Designing a minibinder against the endoribonuclease YoeB

A tryptophan, the bulkiest of the amino acids, stood on a helix beside an exposed strand of YoeB, an endoribonuclease from Lactobacillaceae. That helix and strand formed the site for a 94-residue minibinder. All structures and binding changes described here were predicted by computation, not observed in experiments.

Target sequence: MNKEFTINGWKDYIWYEENSKKDLKRVNKLIKSISRTPYEGLGKPEPLHGDFSGYWSRRVNEKDRIVYKAINNKIIILACRTHYE

Starting binder: EEQKVSINVGGISLVITFDKDGEIIVRFTTPSETITVHKKPESPEEQEKIRSRVIKKYDEIEEAIRKFLEKHGDDDDDEEEALLPSLQRFLRDD

The predicted pose of the binder on its target:
């Protein structure tokens, strides 16, 4: 499945690479899980609502979540370090 | 007008676009998938510095991709993730 990191999504991803290799490893596992099963699997997948209708989240750690959308064989990664949104 | 740098190694294509709006768009294409990354440098001056670095280091980037291919074969494992962070050093703001 193709992947697209938005400006913010990539900024978050590289933040982990620079600051927490442990969390980067988990983010990579979560992205792999999203690619295989967008709406179920690792990290307690939850749909988002309101202005983010159509987006889902996965938990990276106690504070941070990946926010993403799956469309047309592509995953758009909007954020990797969103706090509970 | 936008400017592009293209690097092709084996079955992998890396295209880096430096657009007029100041963004850098990296498209990494393998036989199994395409990964697109959007990056926004702090200023047009930083975008140009990054472009100059990519051009100067073209052979180094090509070699980094070649070494990645030699290590990882062609599976859909964690290899794509490892390559993307390693390429960031050529795209950093300074």
């Amino acid at each position: 499945m193709n992947k697209e990191f938005t400006i913010n999504g990539w900024k978050d991803y590289i933040w982990y690479e620079e600051n927490s290799k442990k969390d980067l490893k988990r983010v990579n596992k979560l992205i792999k899980s999203i690619s295989r099963t967008p709406y179920e699997g690792l990290g307690k997948p939850e749909p988002l609502h309101g202005d983010f209708s159509g987006y889902w989240s996965r938990r990276v750690n106690e504070k941070d979540r990946i926010v993403y959308k799956a469309i047309n064989n592509k995953i758009i990664i909007l954020a990797c370090r969103t706090h509970y949104e | 007008e936008e400017q592009k740098v293209s690097i092709n190694v084996g079955g992998i294509s890396l295209v880096i676009t430096f657009d007029k709006d100041g963004e850098i768009i990296v498209r990494f294409t393998t036989p199994s998938e395409t990964i697109t990354v959007h990056k926004k440098p702090e200023s047009p001056e930083e975008q140009e510095k990054i472009r100059s670095r990519v051009i100067k280091k073209y052979d180094e980037i090509e070699e980094a991709i070649r070494k990645f291919l030699e290590k990882h074969g062609d599976d859909d494992d964690d290899e794509e993730e490892a390559l993307l962070p390693s390429l960031q050093r050529f795209l950093r703001d300074d």

Below, YoeB residues are labelled "target"; all others belong to the binder. At the start, the binder's fourth strand paired with the target strand, with T34, T36 and H38 making backbone hydrogen bonds along target N2 to F5. E33 formed a salt bridge with target K3, and V37 lay against target F5 and W10. From the binder's second helix, L84 and Q88 also reached target W10. Each trial was compared with the parent sequence, the best design up to that point.

The first trial, K40Q/E80D, gave an interface predicted to bind about as well as the parent's. In the loop after the pairing strand, glutamine rested against target I7 as lysine had, suggesting that this contact needed no positive charge. E80 had no steady partner, and D80 only grazed target K25 and N28. The parent was kept.

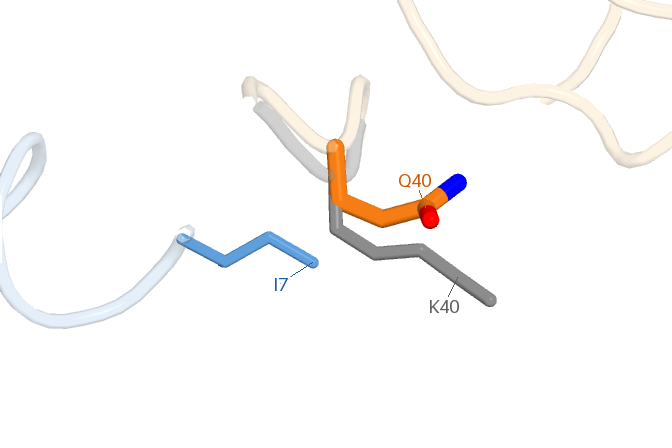
K40Q beside target I7, with the old side chain in gray, the new one in orange and the target in blue. Here and below, any dashes link polar atoms that lie close in one sampled model; the description keeps to bonds found in a majority of the models.

With H38Q, the modelled hold on the target was far looser. On the pairing strand, histidine had hydrogen-bonded to target E4 and lain against target E4, T6 and I7. The variant could not be placed reliably, so its contacts were unknown. Glutamine can also form hydrogen bonds, which suggested that the flat, rigid ring had supplied something more. The mutation was dropped.

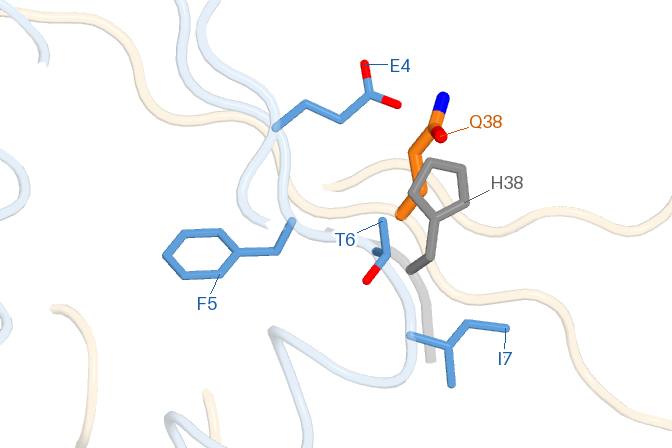
H38Q with target E4, F5, T6 and I7.

H38Y/Q88A/R89Y appeared to boost predicted binding. Y38 gave up the hydrogen bond to target E4 but still lay against it and kept the backbone pairing with target F5. On the second helix, Q88 had hydrogen-bonded to target W10, whereas the small A88 nestled against target W10, Y13 and E17. Y89 brushed target E17, where arginine had made no lasting contact. L84 shifted from target W10 to Y13, L87 met target W10, and E80 gained a salt bridge to target K3. The helix may have seated better, though no single mutation could be credited. This variant became the parent sequence.

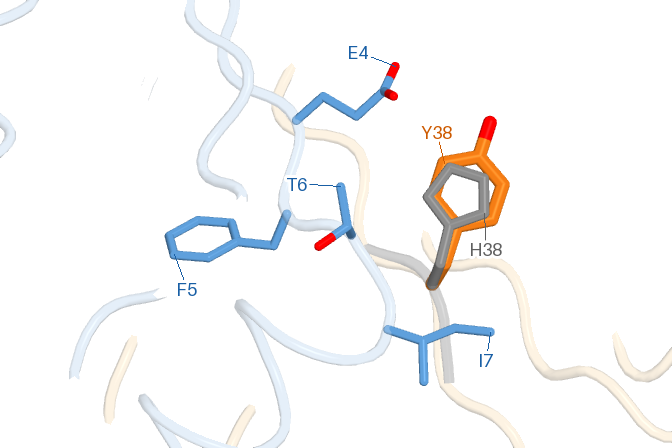
H38Y with target E4, F5, T6 and I7.

For T34S/K40V, the computed outcome was strongly negative. S34 kept the backbone bonds of threonine and added a hydrogen bond to target N2, while V40 still touched target I7. Between them, however, Y38 lost its backbone pairing with target F5. The strand may have loosened, perhaps because serine favors strands less than threonine does, but either mutation could have been responsible. Neither was kept.

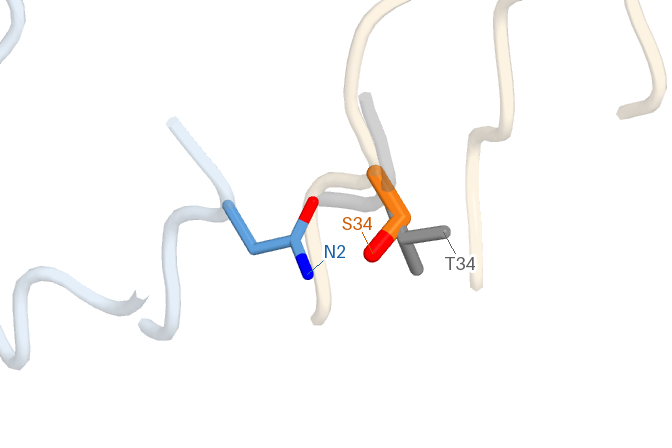
T34S with target N2.

T34N/D77E/A88Y was predicted to bind much more loosely. N34 remained paired with target K3 but lost the backbone hydrogen bond to target N2. Lengthening D77, on the second helix, broke its salt bridge with target K32 despite preserving the charge. Y88 touched target W10 and I14 instead of fitting against target W10, Y13 and E17, and its bulk may have displaced the helix. With several plausible causes, the set was discarded.

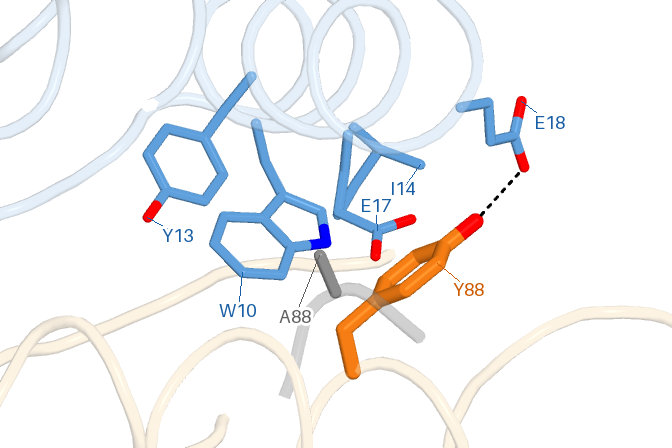
A88Y with target W10, Y13, I14, E17 and E18.

For F68I/L87I, the interface was predicted to bind better. Position 68, in the first helix, had no steady target contact in either form, and I87 met target W10 as leucine had. Elsewhere, D77 and E80 made further contacts with target K32, while I35 drew away from target K3 and F5. The contacts did not clearly explain the gain, which may have come from packing within the binder. Both mutations entered the parent sequence.

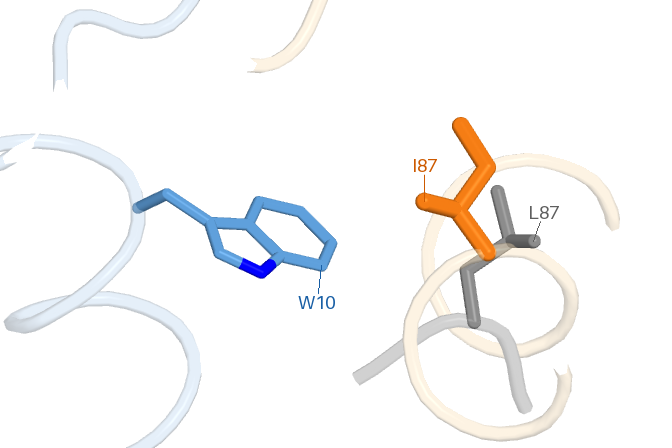
L87I with target W10.

After Y38H, the predicted hold was neither firmer nor looser. Histidine restored the hydrogen bond to target E4, and both rings covered target E4, T6 and I7. Either ring thus seemed adequate, hinting that the earlier gain from H38Y/Q88A/R89Y owed more to its helix mutations. Tyrosine stayed.

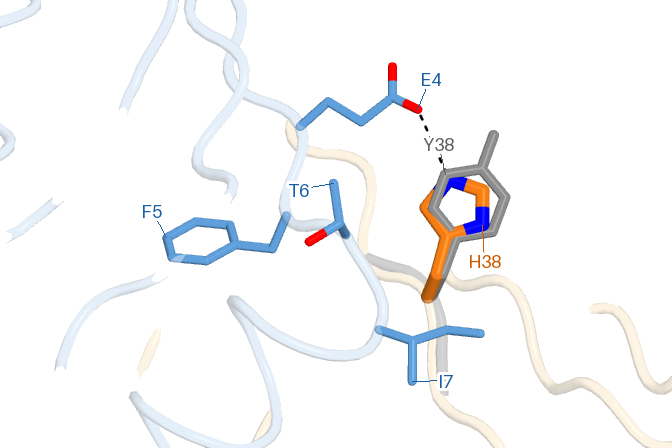
Y38H with target E4, F5, T6 and I7.

E81Q/L84V/I87L appeared to compromise modelled binding. Q81 hydrogen-bonded to the backbone of target N28, which glutamate had only skimmed. V84 added target W10 to the target F5 and Y13 contacts of leucine, and L87 still met target W10. However, D77 and E80 lost contacts with target K32. New contacts evidently did not guarantee a better interface, and this set, which also undid L87I, was rejected.

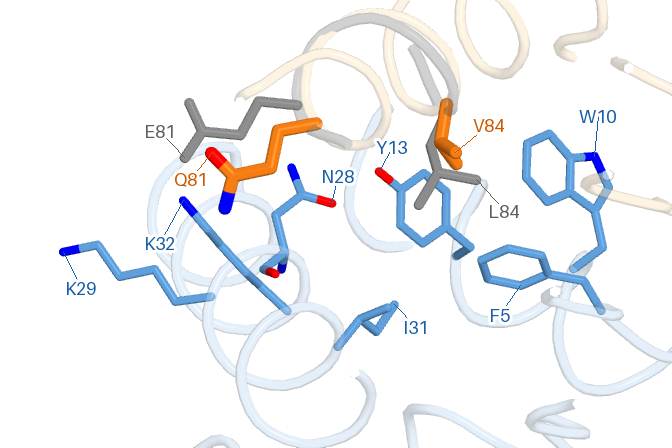
L84V and E81Q with target F5, W10, Y13, N28, K29, I31 and K32.

The computed result of T34N/V37L/L84W was a large loss, and no dependable arrangement of the complex emerged. In the parent, T34 had secured the strand pairing, V37 had lain against target F5 and W10, and L84 against target F5 and Y13. Enlarging both hydrophobic residues may have overfilled the space among these aromatic rings, although T34N could also have contributed. The parent stood.

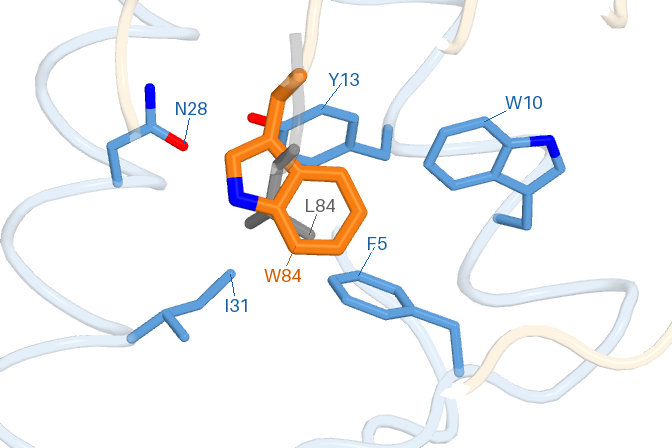
L84W with target F5, W10, Y13, N28 and I31.

E33K/K40L/L91F was expected to bind far more weakly. Reversing the charge at 33 removed the salt bridge with target K3, and like charges would tend to repel. L40 lay against target F5 and W10 instead of target I7, suggesting a shifted pose, while F91 remained as marginal to target W10 as leucine had been. The lost salt bridge was a likely contributor but was not isolated. None was retained.

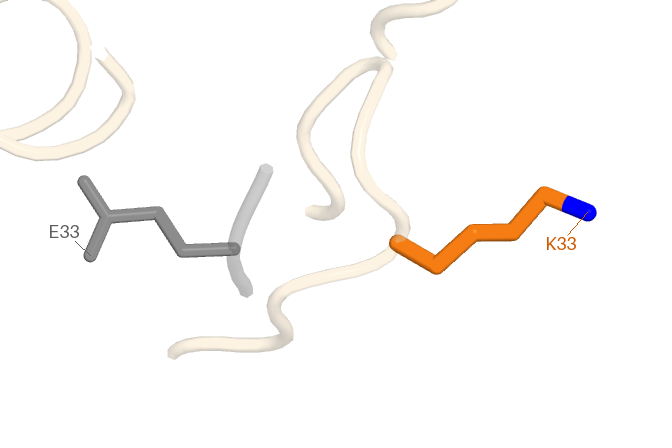
E33K, with the old binder laid onto the new pose and no target residue close enough to be drawn.

For I35W, the interface was predicted to bind worse. Isoleucine, on the pairing strand, had only grazed target K3, whereas tryptophan pressed against target K3, F5 and I31. Meanwhile, T34 lost its backbone hydrogen bond to target N2, and E80 its salt bridge to target K3. The large ring seemed to win its contacts at its neighbors' expense, and isoleucine remained.

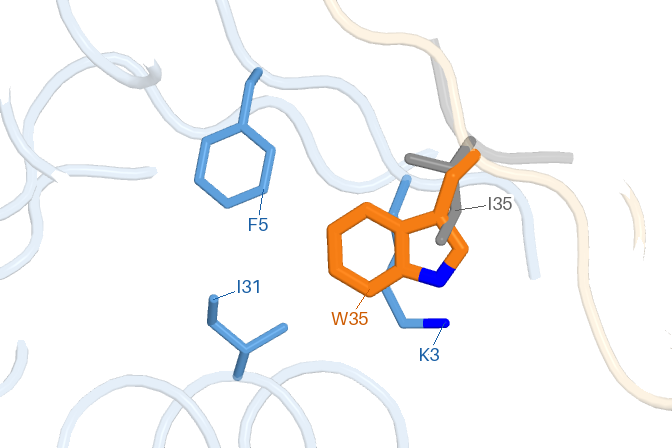
I35W with target K3, F5 and I31.

Y38M loosened the modelled hold. Methionine preserved the backbone pairing with target F5 and touched target E4 and I7, but no longer target T6. D77 and E80 also lost contacts with target K32. As with glutamine, a flexible chain seemed a poor substitute for a ring, and it was not adopted.

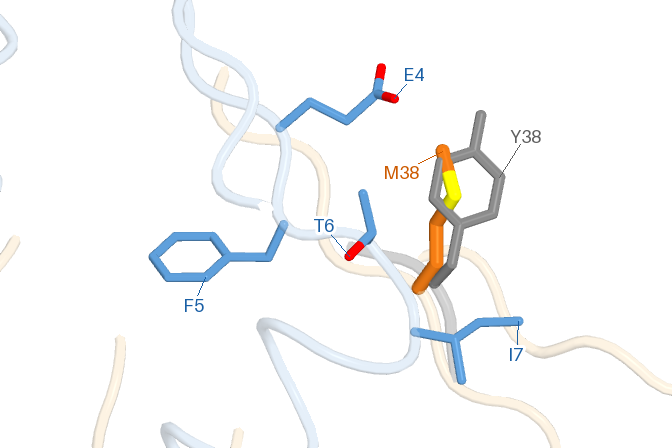
Y38M with target E4, F5, T6 and I7.

Y38D/K40I/L91N appeared to damage predicted binding severely, leaving no trustworthy model of the complex. Aspartate removed the ring and would have set a negative charge near target E4. The other mutations altered a contact with target I7 and a faint one with target W10, so the blame could not be assigned. All were dropped.

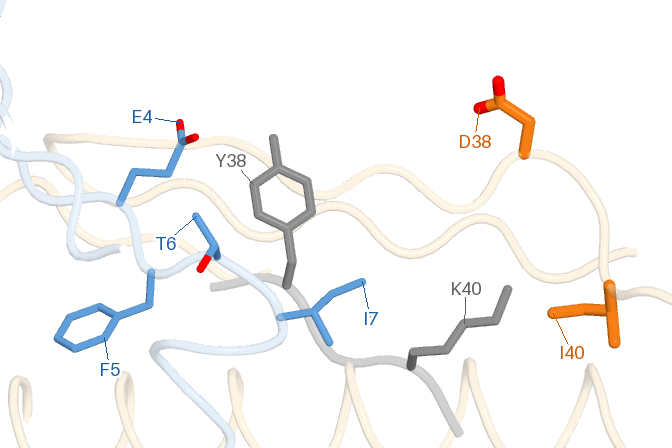
Y38D and K40I with target E4, F5, T6 and I7, the variant laid onto the earlier design's pose.

For H72L, the computed outcome was positive. Neither residue at this loop position made steady contact with the target. Nevertheless, I35 settled against target K3, K39 reached target W10, and E81 formed a salt bridge with target K32, while D77 and E80 each gave up a contact. The effect was presumably indirect, perhaps through the positioning of the second helix. H72L joined the parent sequence.

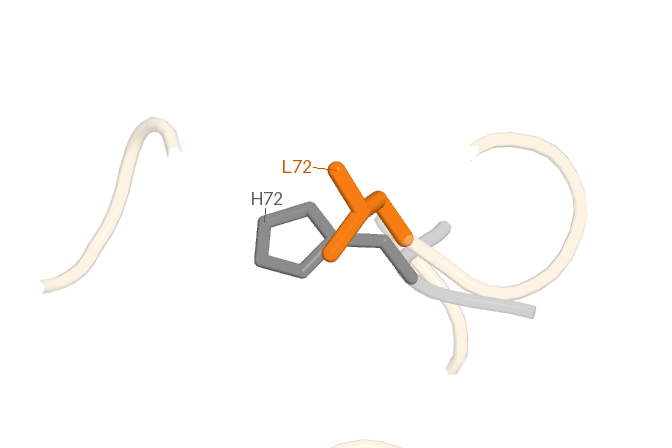
H72L, with no target residue close enough to be drawn.

E23D/E33N/Y38F was predicted to bind much less tightly. D23, on the third strand, lost a slight contact with target I7, and N33 could not replace the salt bridge to target K3. F38 kept the backbone pairing but slipped off target I7. The salt bridges from D77 and E81 to target K32 also vanished, though D78 made one instead. The result again pointed to an acid at 33, while leaving open whether phenylalanine alone would serve at 38. The parent was unchanged.

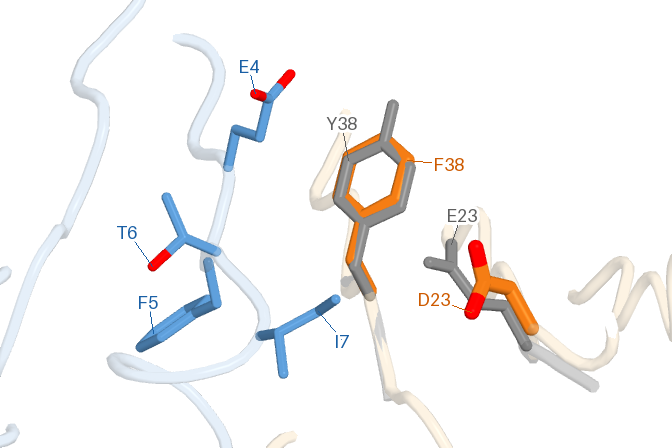
Y38F and E23D with target E4, F5, T6 and I7.

For K40Q/E81D, the interface was predicted to bind much as before. Glutamine again preserved the contact with target I7, and the shorter D81 still formed the salt bridge with target K32. Either acid apparently served at 81, and neither mutation was carried forward.

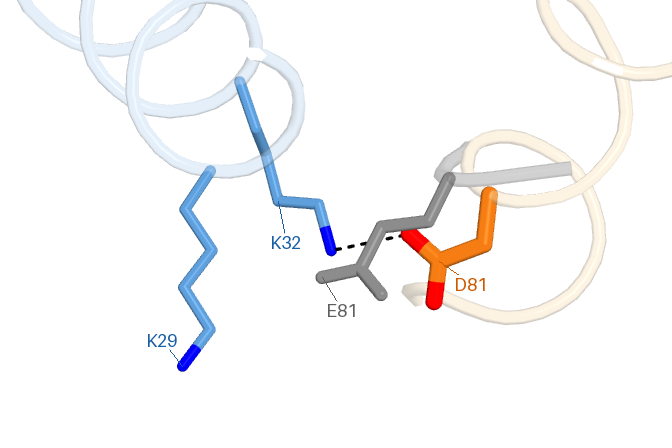
E81D with target K29 and K32.

With E2N/S6T, the modelled hold was essentially unchanged. These positions, in the opening loop and first strand, had no steady target contact before or after, and the mutations were set aside.

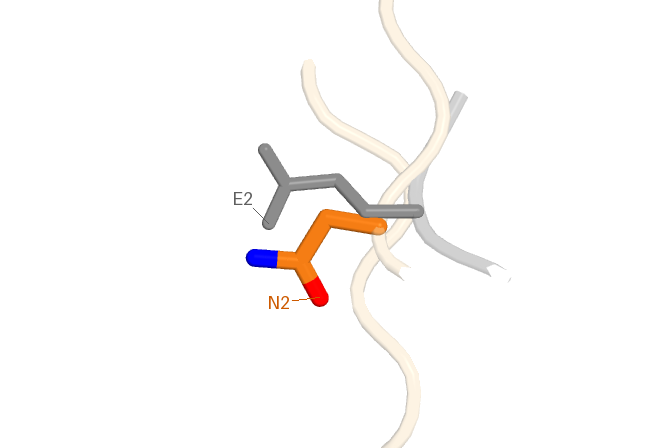
E2N, with no target residue close enough to be drawn.

K39S appeared neutral for predicted binding. Lysine, on the pairing strand, had lain against target W10, whereas serine only brushed target I7 and W10. Y38 picked up target T6. The lysine contact seemed dispensable, but the parent was kept.

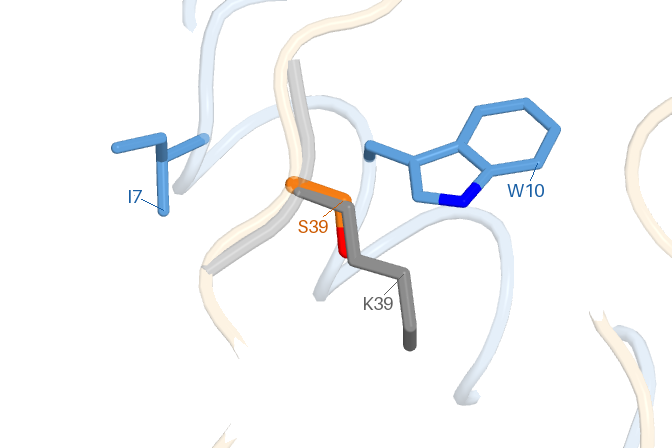
K39S with target I7 and W10.

Y38H, tried on the parent that now carried H72L, gave a flat computed outcome. Histidine hydrogen-bonded to target E4 and added a contact with target T6, while I35 drew away from target K3. The rings again seemed interchangeable, and tyrosine stayed.

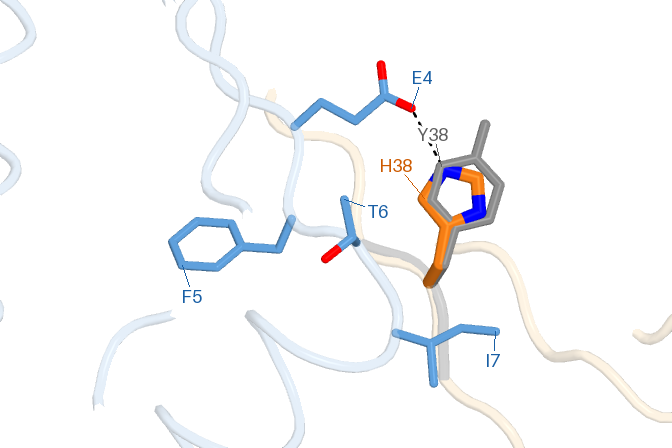
Y38H with target E4, F5, T6 and I7.

The best design overall carried H38Y/F68I/H72L/L87I/Q88A/R89Y. It was predicted to bind far better than the starting binder, with a confidently modelled interface.

Final binder: EEQKVSINVGGISLVITFDKDGEIIVRFTTPSETITVYKKPESPEEQEKIRSRVIKKYDEIEEAIRKILEKLGDDDDDEEEALLPSIAYFLRDD

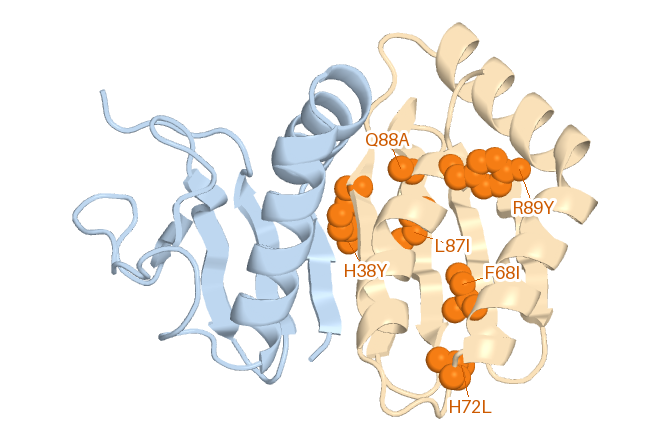
The whole final complex, with the target in pale blue, the binder in pale orange and the side chains that differ from the start as orange spheres.

The predictions favored a binder that paired its backbone with target N2 to F5 through T34, T36 and position 38, where histidine or tyrosine lay over target E4 and I7. They favored modest nonpolar side chains around target F5, W10 and Y13, supplied by V37, L84, I87 and A88, with I35 alongside. Complementary charges bordered this core: E33 faced target K3, D77 faced target K32 and R36, either acid at 81 faced target K32, and R92 faced target E17. Positions 39 and 40 tolerated serine and glutamine respectively, and leucine at 72 helped without touching the target.

The clearest things to avoid were glutamine or methionine at 38 and tryptophan at 35. On the weaker evidence of combined mutations, the predictions also disfavored losing the acid at 33, replacing T34, lengthening D77, enlarging 37, 84 or 88, and placing a branched hydrophobic residue at 40.